Client: The target is the transposase IS200-like domain-containing protein from Campylobacterales: MPRRERITDVGCYHVVCRGVERRNVFLDSDDFEQFLALLKSVKKEFDIIVHSFCLMTNHYHILLETKEDNISLAMKYLNSHYAIYFNKKYKRTGYLWQVRFHSDYLYADNHFKYKIEAS

The starting minibinder is: QFDVRIRKVEDLGGPILRVSIAFLEDGEVVMEMLMYFFWENGPEAFELALRIIMEELREEVEEEEEISEEDVDEAAEEIMKEFEEFDEEFREQ

Consultant: All structures and effects on binding here are computed estimates, untested by experiment.

Client: Would you expect the binder mutations M35I and F38D to destabilise the complex?

Consultant: No, stability likely stays about the same. The starting design has no reliable docked position. Here I35, in strand 3, grazes target F53, and loop residue D38 makes a backbone hydrogen bond with target H51, but the start remains the incumbent, our best so far.

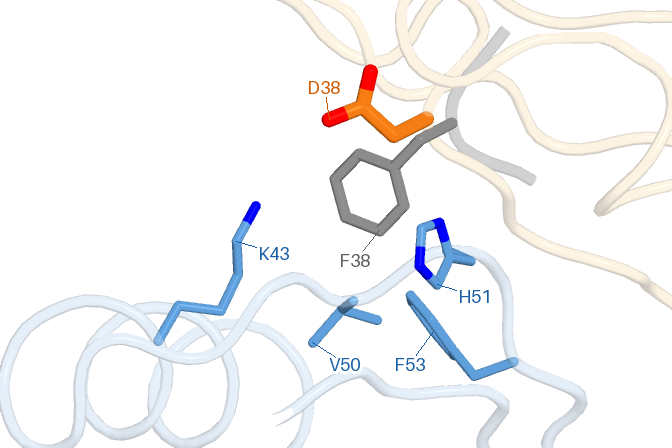
F38D near target K43, V50, H51 and F53, with the old side chain gray, the new one orange and target residues blue. The close-ups each come from a single predicted structure, whose polar contacts are dashed; the text counts only contacts that most of the models share.

Client: Explain what L34P, E44K and E56Y do to binding.

Consultant: They leave predicted binding about unchanged. P34 in strand 3 only brushes target F53 to L55. In helix 1, K44 finds no lasting partner, while Y56 rests against target H14 to no evident benefit.

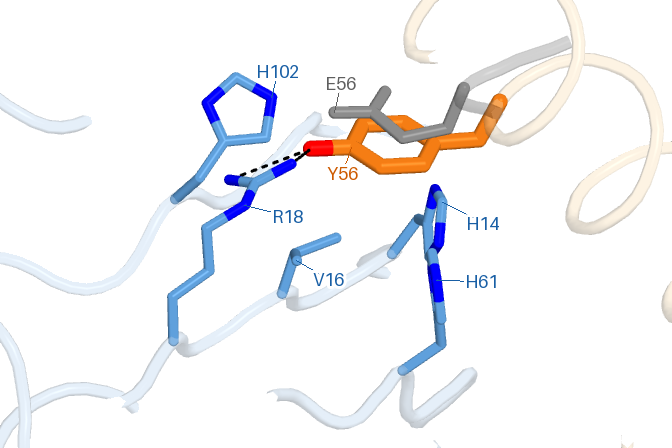
E56Y near target H14, R18 and H61.

Client: Is F37Y an upgrade or a downgrade?

Consultant: Neither; the prediction is a sideways move. With or without the added hydroxyl in this loop, the model cannot place the binder with confidence.

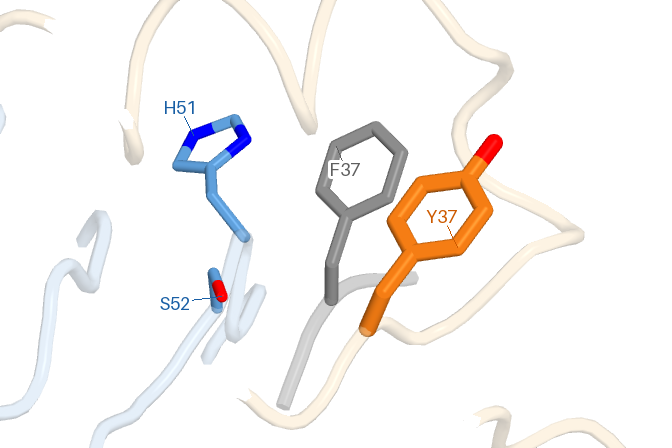
F37Y near target H51 and S52.

Client: What are E32D, F38R and A45L likely to do to binding?

Consultant: Likely diminish it. They alter strand 3, the loop and helix 1 respectively, but neither design docks convincingly, so contacts cannot explain the drop.

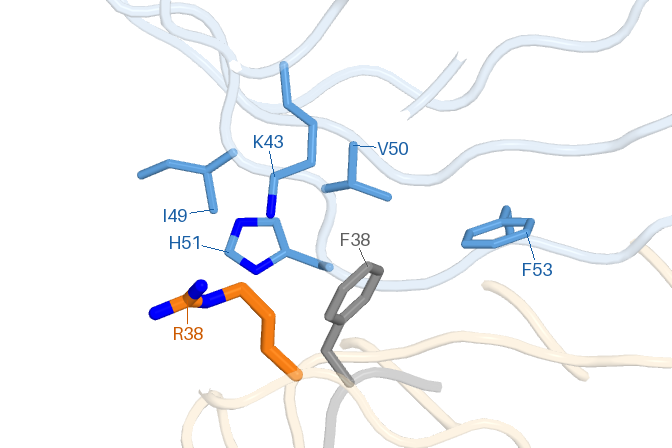
F38R near target K43, V50, H51 and F53.

Client: If we make E32T, M35I and A49M, do we lose affinity?

Consultant: No, we gain a great deal of predicted affinity, and this becomes the incumbent. The binder now settles into place. M49 in helix 1 lies against target S52, F53, C54, H61, I62 and L63, while I35 meets target C54 and T32 makes no lasting contact. Methionine's long, flexible, nonpolar chain plausibly fills space on these target strands that alanine cannot reach, though this step does not isolate it.

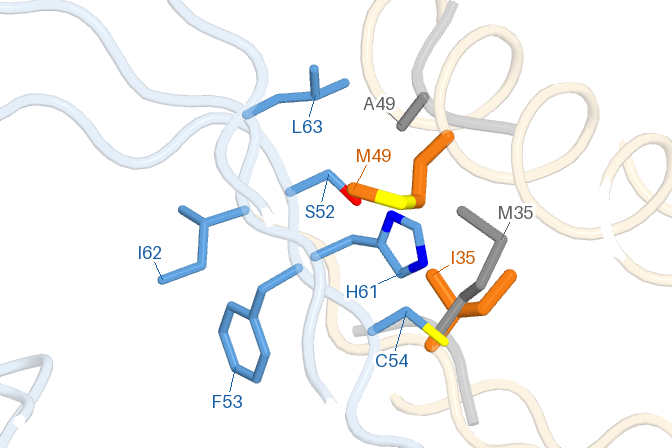
A49M and M35I near target S52, F53, C54, H61, I62 and L63.

Client: Would you expect W39D and A45P to destabilise the complex?

Consultant: No, it is likely stabilised, and both join the incumbent. The contacts don't show why: loop position 39 has no steady partner either way, and P45 sits against target H51 and F112 as alanine does. Proline may steady the start of helix 1, or aspartate may suit an exposed loop better than tryptophan.

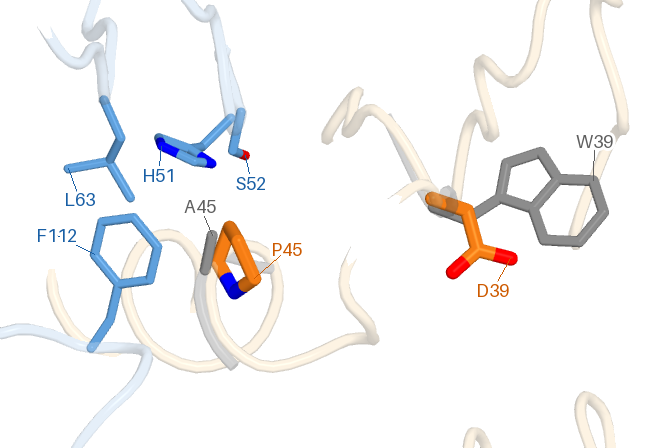
A45P and W39D near target H51, S52, L63 and F112.

Client: Explain what Y36K, F38Y and E44N do to binding.

Consultant: They severely impair predicted binding, and the binder loses its defined position. In the incumbent, Y36 in strand 3 hydrogen-bonds through its backbone to target S52 and F53, F38 nestles against target K43, V50 and F53, and E44 touches target F112. Any of the three changes could be responsible.

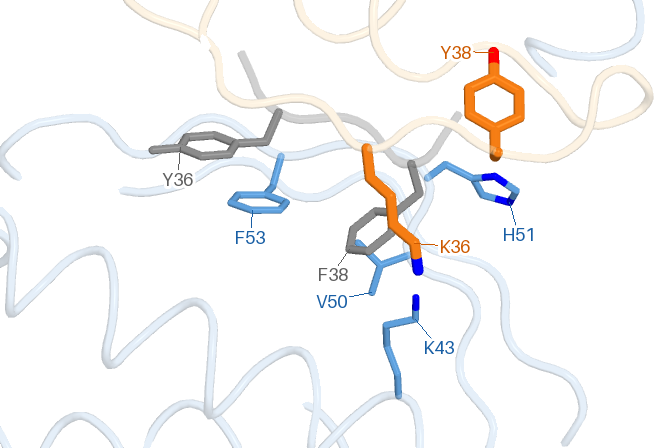
Y36K and F38Y, laid onto the earlier design's pose, near target K43, V50, H51 and F53.

Client: Is the variant with L34I, F37Y and I52S an upgrade or a downgrade?

Consultant: A large predicted downgrade, despite some new contacts elsewhere. Position 34 is peripheral with either residue, but Y37 loosens the contact with target S52, and the small, polar serine at 52 in helix 1 hardly reaches target H14, which isoleucine covers. Lost packing is a plausible cause.

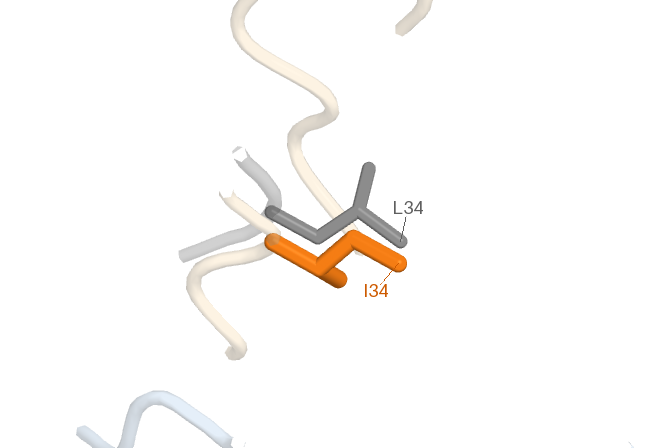
L34I, with no target residue close enough to be drawn.

Client: What's I52F likely to do to binding?

Consultant: Likely very little. Phenylalanine keeps the contact with target H14 and adds target L106, and binder E56 gains a salt bridge to target R18. The site seems to accept a larger hydrophobic group without rewarding it, so I52 stays.

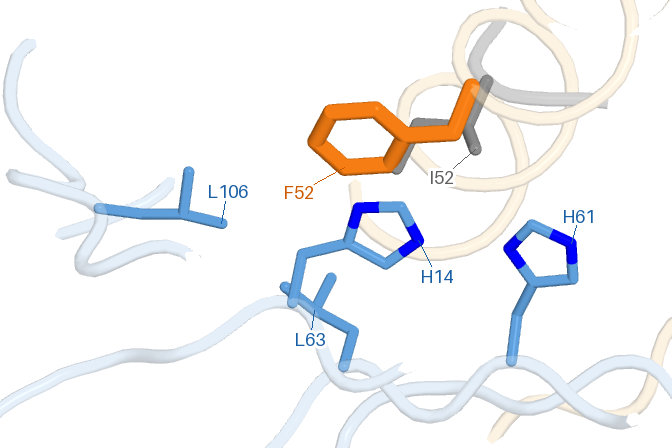
I52F near target H14, H61, L63 and L106.

Client: If we make E47R and I53A, do we lose affinity?

Consultant: Yes, predicted affinity falls. Both lie in helix 1. R47 gives up glutamate's contact with target I116, and while I53 presses on target C54 and H61, alanine only skims C54 and M56. Binder F37 also comes off target S52. New contacts from binder L34 and E56 apparently don't compensate.

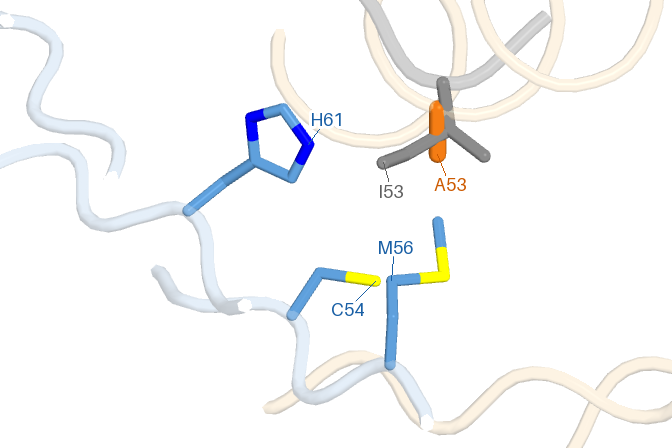
I53A near target C54, M56 and H61.

Client: Would you expect F37A, E44L and E47I to destabilise the complex?

Consultant: Yes, it is likely destabilised. A37 retreats from target S52, L44 loosens on target F112, I47 loses target I116, and binder F38 leaves target K43. Making these helix positions more hydrophobic buys no packing here, though the blame can't be divided.

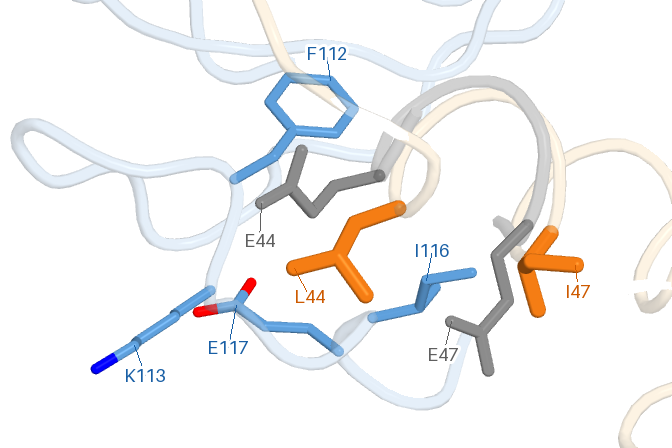
E44L and E47I near target F112, K113, I116 and E117.

Client: Explain what E56P does to binding.

Consultant: It greatly impairs binding in the model, leaving no dependable docked position. E56 hydrogen-bonds to target H59 and H61. Proline cannot make those side-chain bonds and, lacking a backbone NH, probably also distorts helix 1 this far along it.

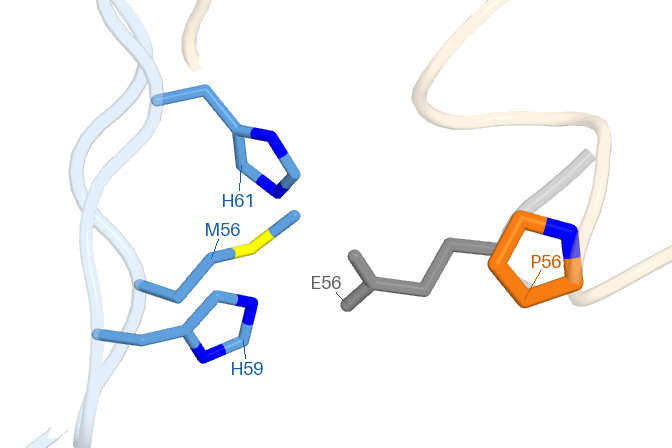
E56P near target M56, H59 and H61.

Client: Is F37Q an upgrade or a downgrade?

Consultant: Neither, by prediction, so F37 stays. Glutamine only grazes target H51 and S52, while binder N41 gains a hydrogen bond to H51. The ring's packing on S52 looks dispensable, which suggests the earlier losses involving position 37 may owe more to the accompanying mutations.

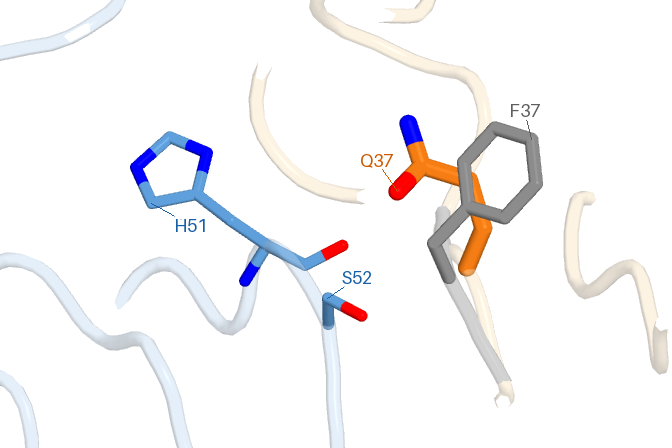
F37Q near target H51 and S52.

Client: What are F37V and F38K likely to do to binding?

Consultant: Likely diminish it. V37 still meets target S52. K38 keeps the backbone bond to target H51, but loses the ring's packing on target K43, V50 and F53 and brings a positive charge close to K43. That makes F38K the likelier culprit, although it isn't tried alone.

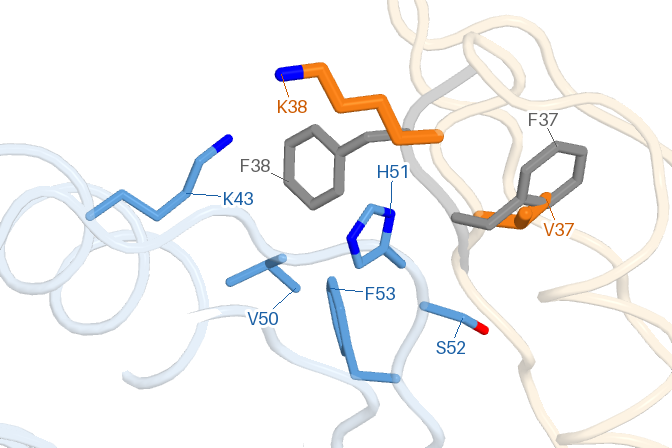
F38K and F37V near target K43, V50, H51, S52 and F53.

Client: If we make P45R, do we lose affinity?

Consultant: Yes, predicted affinity falls sharply. Arginine still touches target H51 and F112 and even hydrogen-bonds to H51, while binder F38 loses its backbone bond to that histidine. A long, charged side chain may disturb the junction of loop and helix, where compact alanine and proline fit.

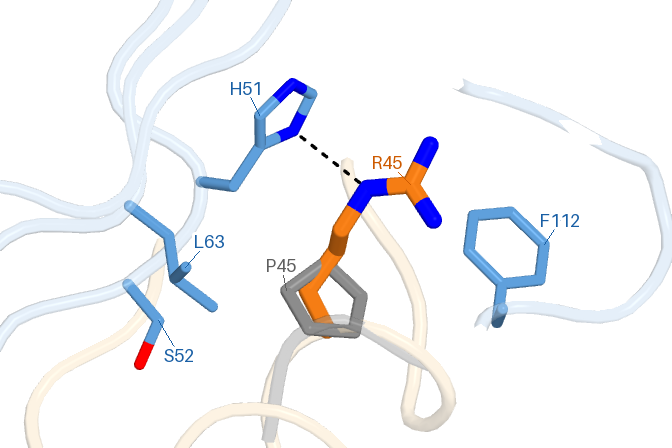
P45R near target H51, S52, L63 and F112.

Client: Would you expect Y36G to destabilise the complex?

Consultant: No, it is likely stabilised by a wide margin, giving a new incumbent. Glycine loses the ring's contact with target F53 but keeps the backbone bonds to target S52 and F53. The binder shifts: its L12 backbone bonds to target K40, M31 meets target M56 and L34 meets target F32, while F38 gives up its backbone bond to target H51. Removing the ring probably lets strand 3 seat better.

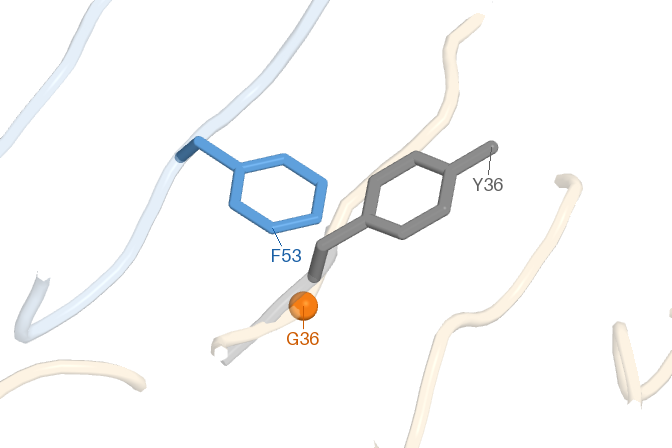
Y36G near target F53.

Client: Which design is best overall?

Consultant: That one, with a confidently modelled interface and far better predicted binding than the start. It carries E32T, M35I, Y36G, W39D, A45P and A49M: QFDVRIRKVEDLGGPILRVSIAFLEDGEVVMTMLIGFFDENGPEPFELMLRIIMEELREEVEEEEEISEEDVDEAAEEIMKEFEEFDEEFREQ

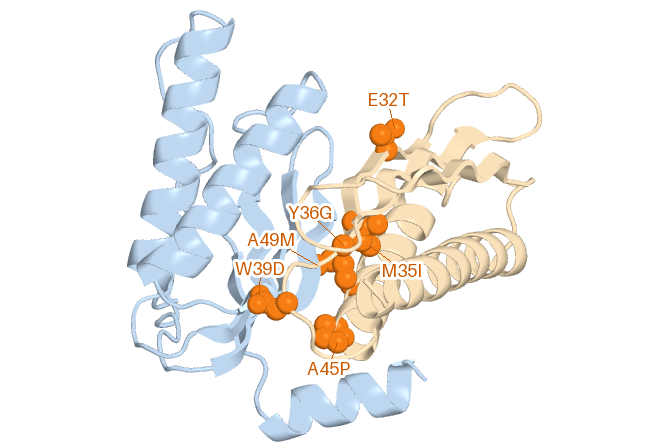
The whole final complex, with the target pale blue, the binder pale orange and side chains that differ from the start as orange spheres.

Client: What does this target want from a binder?

Consultant: The predictions favor backbone pairing along the target's V50 to L55 strand, here through binder L34, G36 and D39, with glycine preferred to tyrosine at 36. Beside that pairing, they favor an aromatic F38 against target L36, L39, K40, K43, V50 and F53, and an acidic D39, which ends up salt-bridged to target K43.

On helix 1, they favor hydrophobic side chains against the target's sheet: M49 across C54, H61 and L63, I53 against C54 and M56, and isoleucine or phenylalanine at 52 against H14. Compact P45 suits the helix start, and E56 supplies hydrogen bonds to target H59 and H61.

They argue against arginine at 45 and proline at 56 and, less firmly because other mutations came along, against lysine at 38 or small side chains at 52 and 53. Extra polar contacts are no guarantee either: the salt bridge from binder E56 to target R18 appears only in variants that fail to beat the incumbent.